# Mutating a nanobody against DnaA

The target is a sequence from alphaproteobacterial DnaA, the protein that initiates chromosome replication. Its binding site combines a helical surface with neighboring loops, mixing hydrophobic and charged side chains.

Target sequence: MRLNFRRPPAYLPDEFSVGPSNRDAVARLRAWETWHNGSLALIGPEAAGKTHLARVWAERVGAYICPEGLRTLTAHIDGPIVVEDADRADIPELLFHLLNRAAQTGQPLLLTGRTLPGTWPAQIPDLRSRLNAMQVVELSPPDDEVLTDILRSFFKSRNIRPSEDIYPYLMARMERSIAAARDLVDRLDEAADAMGRPVSRALAREVLGDDTENLDLFEG

Starting nanobody: QVQLVESGGGLVQAGGSLRLSCAASGNVPTLYLTGWYRQTPGSQRELVATILTDPKGDAGNTNYVDSVKGRFTISGDNAKNTVYLQMSSLKPEDTAVYYCNLINFDEDEEKYQSYWGQGTQVTVSS

Numbering is sequential along each chain, not by an antibody scheme. The nanobody's binding loops, CDR1 to CDR3, meet target residues Leu70 to His76 and Ile91 to Leu94, while its framework reaches target Glu93, Phe96, His97 and Arg130. All structures and binding changes here are computed, not measured. Each round mutates the working design, the best nanobody so far.

## Round 1

True or false: Leu52 to Arg, Asp54 to Glu and Tyr112 to Glu would cost the nanobody some binding.

Prediction: True, much binding is lost. Originally, Leu52 and Asp54 in CDR2 cover target Leu73, Ala75 and His76, while Tyr112 in CDR3 lies against target Leu70, Arg71 and Ile91. The variant has no reliable pose, but putting charges against hydrophobic surface is a plausible cause. The starting design stays.

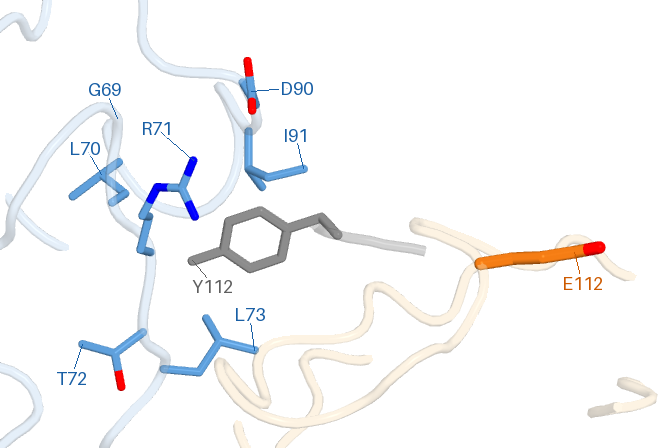
Tyr112 to Glu on the earlier pose, with the old side chain gray, the new one orange, and target residues including Leu70, Arg71 and Ile91 blue. Here and below, any dashes link polar atoms that lie close in one sampled model; only those that persist from model to model count as bonds in the text.

## Round 2

Will DnaA be bound less tightly after Asp54 to Ser and Tyr112 to Glu?

Prediction: Yes, far less tightly, and the pair is dropped. In the working design, Asp54 hydrogen-bonds to target His76, and Tyr112 to the backbone of target Leu70. The new contacts are uncertain. Losing the aromatic ring may matter, but position 54 changes in both rounds that remove it.

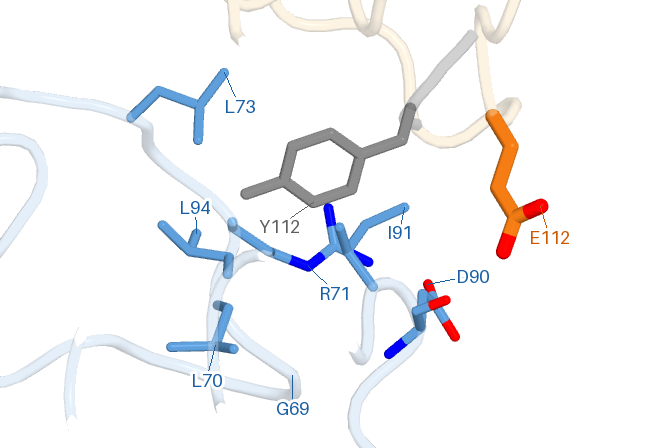
Tyr112 to Glu, overlaid on the earlier pose near target Leu70, Arg71 and Ile91.

## Round 3

What do Leu33 to Tyr and Leu52 to Phe do to the interaction?

Prediction: They loosen it greatly, and neither is kept. Leu33 in CDR1 rests against target Glu93 and Leu94, and Leu52 against target Leu73 and Ala75. Aromatic rings may be too bulky for these spaces, although no dependable pose is available to show a clash.

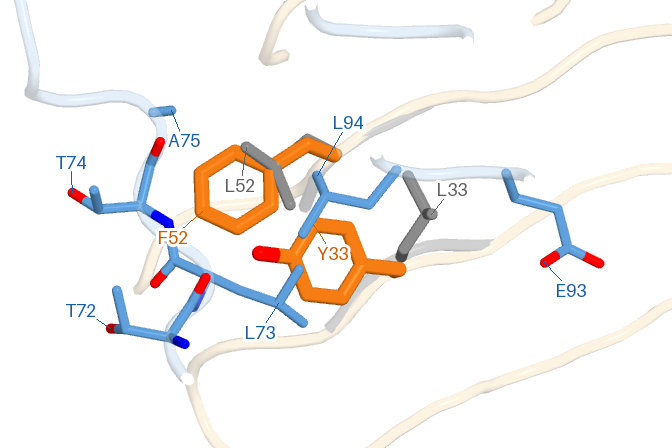
Leu33 to Tyr and Leu52 to Phe on the earlier pose, beside target Leu73, Ala75, Glu93 and Leu94.

## Round 4

Briefly, what is the expected effect of Leu33 to Tyr and Glu110 to Asp?

Prediction: Binding is expected to diminish sharply, so the working design stands. The variant cannot be placed with confidence. Glu110 in CDR3 has a backbone hydrogen bond to target Arg71, which aspartate could in principle preserve, so suspicion falls more on tyrosine crowding the target helix.

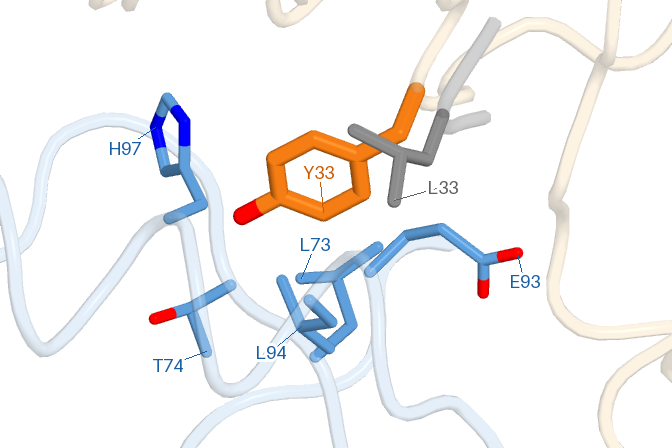
Leu33 to Tyr, with target Glu93, Leu94 and His97.

## Round 5

True or false: Lys56 to Met and Ile103 to Phe would weaken binding.

Prediction: True, by a wide margin, and both are discarded. Lys56 in CDR2 leans on target His76, and Ile103 in CDR3 fits against target Ile91 and Glu93. No convincing arrangement emerges afterward. Phenylalanine may be hydrophobic enough but poorly shaped, though the methionine could also contribute.

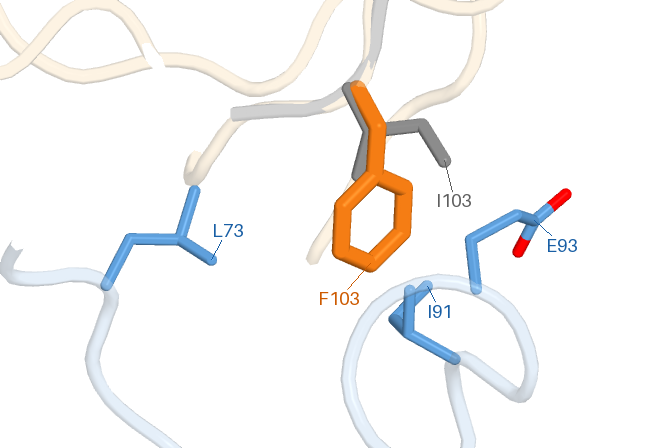
Ile103 to Phe, superimposed on the earlier pose by target Leu73, Ile91 and Glu93.

## Round 6

Will the target be held less tightly after Leu31 to Met, Leu33 to Tyr and Asp54 to Thr?

Prediction: Yes, much less tightly, and nothing carries forward. The original residues touch target Leu73, Glu93, Leu94, Ala75 and His76; where their replacements sit is unresolved. Tyr33 has now fared badly with three different sets of partners, strengthening the inference that it fits poorly.

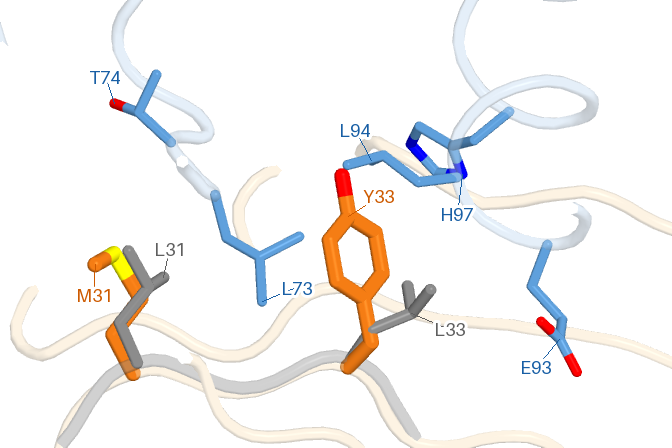
Leu33 to Tyr and Leu31 to Met on the earlier pose, near target Leu73, Glu93 and Leu94.

## Round 7

What happens to the interaction with Lys111 to Gly and Ser114 to Arg?

Prediction: It tightens greatly, and this becomes the working design. Neither original CDR3 residue has a steady target contact. Arg114 now forms a salt bridge with target Glu93, while Gly111 only grazes target Arg71 and Thr72.

Nearby, binder Phe105 gains hydrophobic contacts with target Leu73, Ile91 and Leu94, although binder Glu110 and Tyr112 lose their hydrogen bonds to target Arg71 and Leu70. Glycine's flexibility may let the loop resettle while arginine supplies a complementary charge, but their contributions cannot be separated.

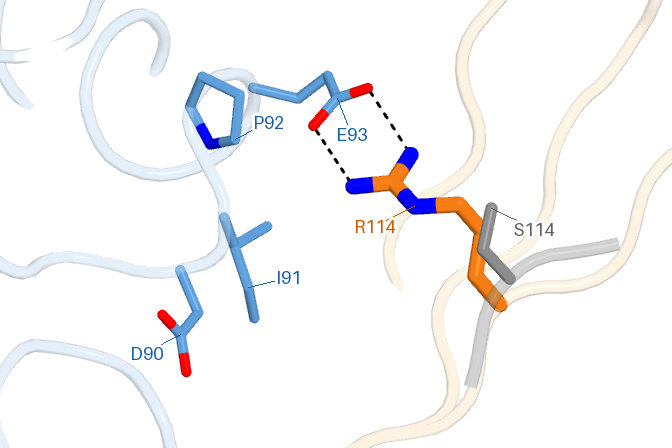
Ser114 to Arg, with target Asp90, Ile91, Pro92 and Glu93.

## Round 8

In short, how are Gly57 to Thr and Glu109 to Pro expected to affect binding?

Prediction: No notable effect is expected, and they are not adopted. Position 57 in CDR2 and position 109 in CDR3 lack steady target contacts before and after. Binder Leu31 loses a contact with target Ala75, apparently at little cost.

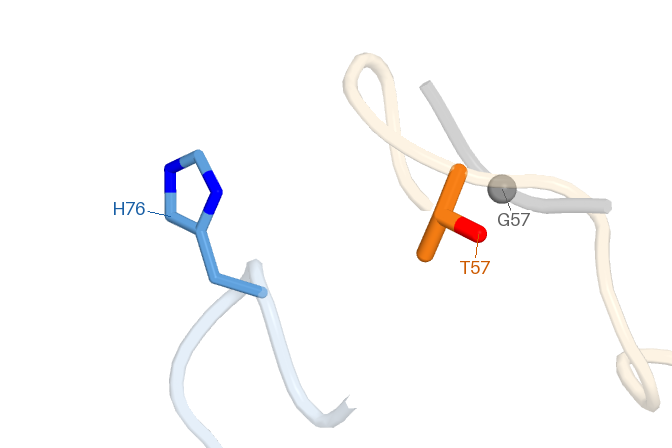
Gly57 to Thr, with target His76.

## Round 9

True or false: Leu33 to Lys and Gly111 to Asn would sacrifice some binding.

Prediction: True, a great deal, so the round 7 design stays. Lysine might seem a good partner for target Glu93, but Leu33 also contacts the hydrophobic target Leu94. Burying a charge there could be costly, as could restricting the loop at Gly111, beside target Thr72. Without a trustworthy pose, both remain guesses.

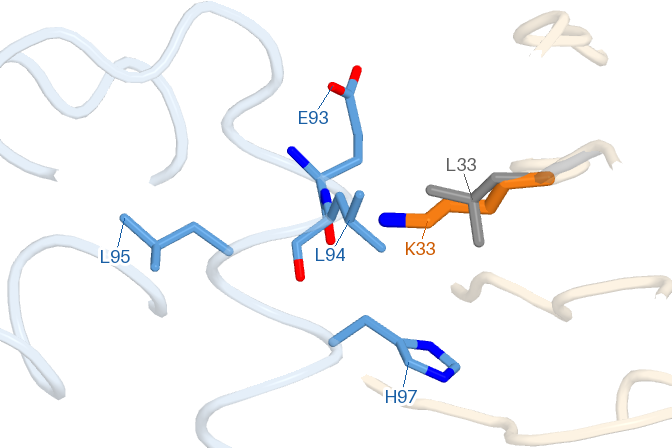
Leu33 to Lys, laid onto the earlier pose beside target Glu93, Leu94 and His97.

## Round 10

Will DnaA be bound less tightly after Leu52 to Met, Gly57 to Arg and Arg114 to Lys?

Prediction: Yes, less tightly, and the set is dropped. Position 52 trades a faint contact with target His97 for faint ones with Leu73 and Leu94, and position 57 still has no steady partner. Lys114 keeps the salt bridge to target Glu93, and binder Tyr112 gains a hydrogen bond to the backbone of target Asp90. These contacts do not explain the decline.

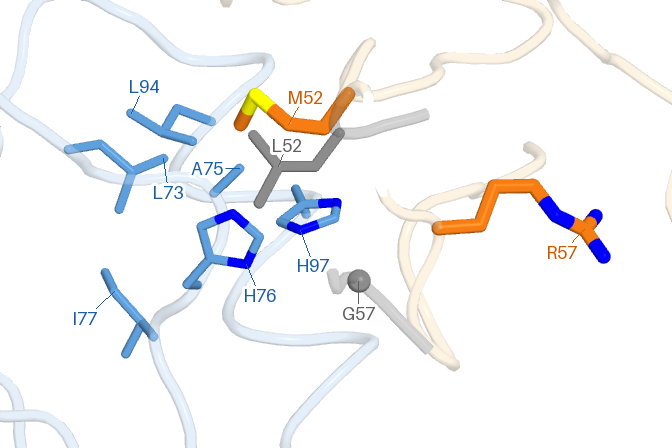
Leu52 to Met and Gly57 to Arg, with target Leu73, His76, Leu94 and His97.

## Round 11

What do Tyr32 to Asn, Asp106 to Leu and Glu109 to Pro do to the interaction?

Prediction: They tighten it, and all three join the working design. Asp106 in CDR3 has no steady target contact, whereas Leu106 makes a backbone hydrogen bond to target Thr72. Binder Gly111 gains one to Thr72 too, and binder Tyr112 bonds to the backbone of target Asp90.

Positions 32 and 109 still make no lasting contact. Because the new bonds involve backbone atoms, the benefit may come from the shape of CDR3, with no single mutation clearly responsible.

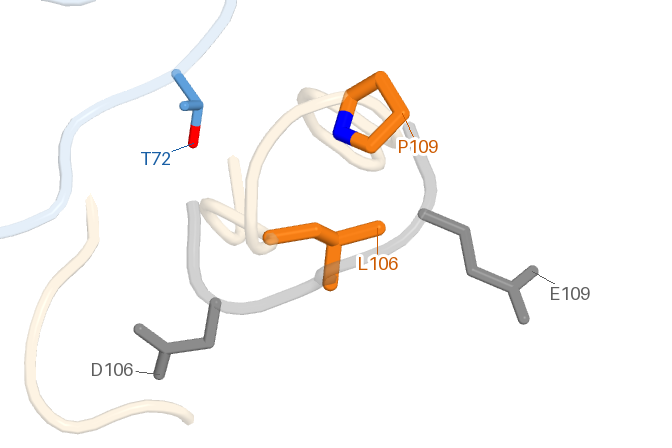
Asp106 to Leu and Glu109 to Pro, with target Thr72.

## Round 12

A short answer, please: what should Thr53 to His, Ile103 to Asn and Asp108 to Tyr do to binding?

Prediction: They are expected to diminish it greatly, and none is kept. Asn103 loses isoleucine's hydrophobic contact with target Ile91, and Tyr108 loses aspartate's salt bridge with target Arg71. Binder Phe105, Leu106 and Gly111 also let go of target Thr72, suggesting that CDR3 is unseated. Position 53 in CDR2 has no steady contact either way.

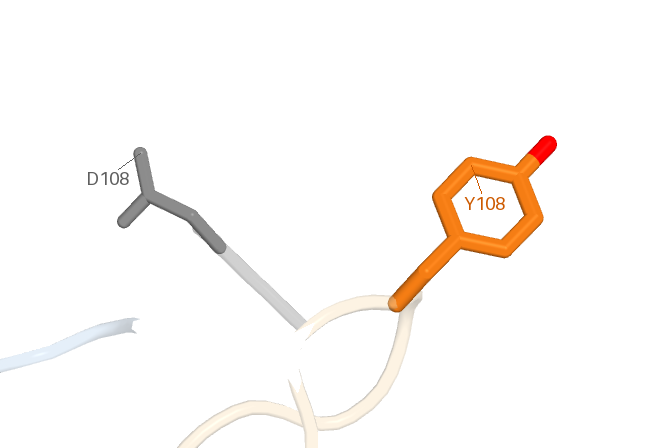
Asp108 to Tyr, with the old binder laid onto the new pose and no target residue close enough to draw.

## Round 13

True or false: Leu31 to Phe and Thr53 to Ala would cost some binding.

Prediction: False; binding is about the same, and the round 11 design stays. Phe31 keeps leucine's contact with target Leu73 and adds Ala75, while binder Leu33 reaches target His97. Position 53 remains unengaged. There seems to be room for a ring at position 31, but the extra contacts bring no evident benefit.

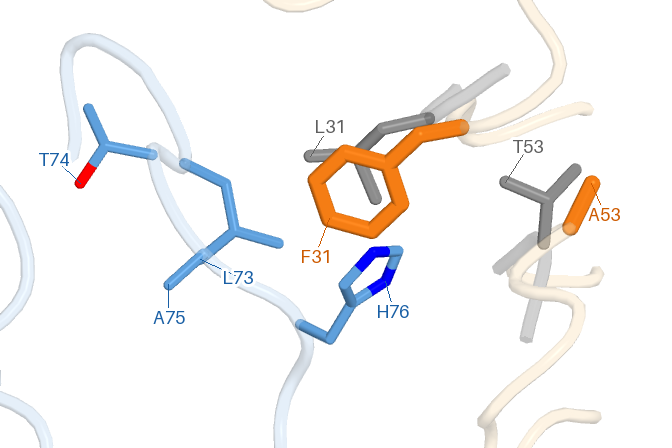
Leu31 to Phe and Thr53 to Ala, with target Leu73, Thr74, Ala75 and His76.

## Round 14

Will the target be held less tightly after Leu31 to Met, Leu33 to Arg and Gly111 to Leu?

Prediction: Yes, far less tightly, and all are discarded. No credible pose results. Arginine would bring bulk and charge to where Leu33 meets target Glu93 and Leu94, and leucine might disfavor the backbone shape that lets Gly111 bond to target Thr72.

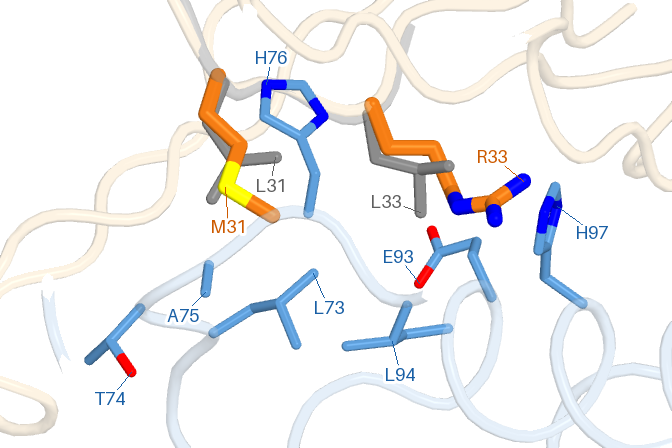
Leu33 to Arg and Leu31 to Met on the earlier pose, near target Leu73, Glu93 and Leu94.

## Round 15

How does the interaction respond to Thr30 to Asn and Thr53 to Lys?

Prediction: It holds without notable change, and the working design stands. Neither position 30 in CDR1 nor position 53 engages the target steadily, before or after, which may explain the tolerance. Framework Val65 loses contact with target Phe96 without apparent penalty.

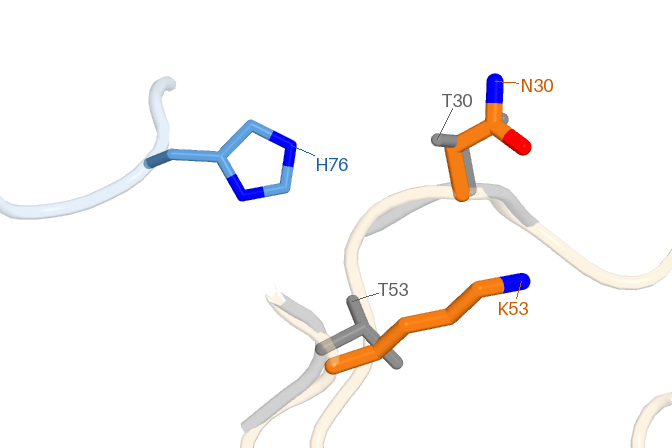
Thr53 to Lys and Thr30 to Asn, with target His76.

## Round 16

Briefly, what effect is expected from Thr30 to Ser and Ala59 to Thr?

Prediction: Essentially none, and they are not adopted. Position 30 remains without a steady partner. Ala59 in CDR2 only brushes target Thr105, so Thr59 probably gives up little in losing that contact.

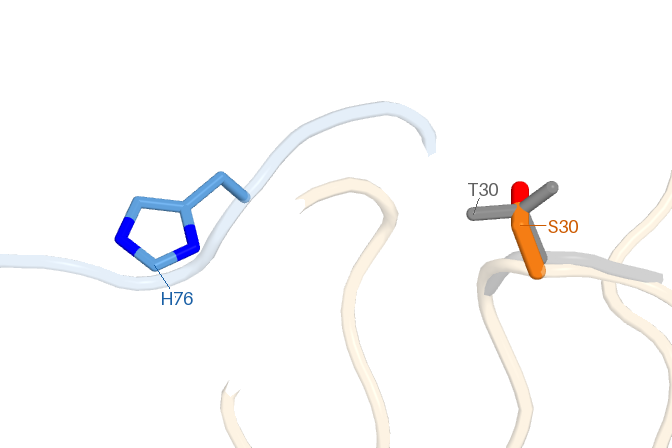
Thr30 to Ser, with target His76.

## Which design comes out ahead?

The round 11 design is the best overall, with far stronger predicted binding than the start. It carries Tyr32 to Asn, Asp106 to Leu, Glu109 to Pro, Lys111 to Gly and Ser114 to Arg, and its interface is modelled with confidence.

Final nanobody: QVQLVESGGGLVQAGGSLRLSCAASGNVPTLNLTGWYRQTPGSQRELVATILTDPKGDAGNTNYVDSVKGRFTISGDNAKNTVYLQMSSLKPEDTAVYYCNLINFLEDPEGYQRYWGQGTQVTVSS

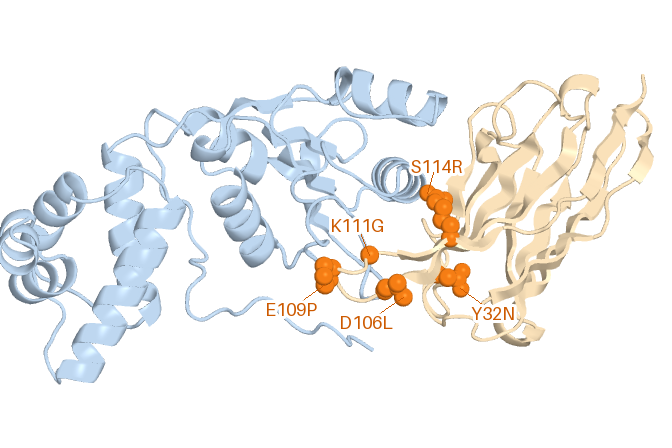
The final complex, with the target pale blue, the binder pale orange, and side chains that differ from the start as orange spheres.

## What does this target want from a binder?

The predictions favor a CDR3 with hydrophobic side chains flanked by complementary charges. Binder Ile103, Phe105 and Tyr112 gather around target Ile91, with Phe105 also covering target Leu73 and Leu94. Binder Arg114 pairs with target Glu93, and binder Asp108 with target Arg71. The loop should also present the backbones of Leu106 and Gly111 to target Thr72.

Elsewhere, the favored design keeps Leu33 against the target helix. Its framework, never mutated here, supplies polar contacts: Tyr37 with target Glu93, Thr50 with target His97, Asn63 with target Asn100, and Asp66 with target Arg130. Binder positions 30, 53 and 59 accept some substitutions without predicted gain.

The predictions argue against aromatic or positively charged residues at binder position 33. They also caution against replacing Ile103, Asp108 or Gly111, changing Leu52 or Asp54, and putting glutamate at position 112. Every mutation is tried alongside others, so these warnings are inferences, best supported at Leu33.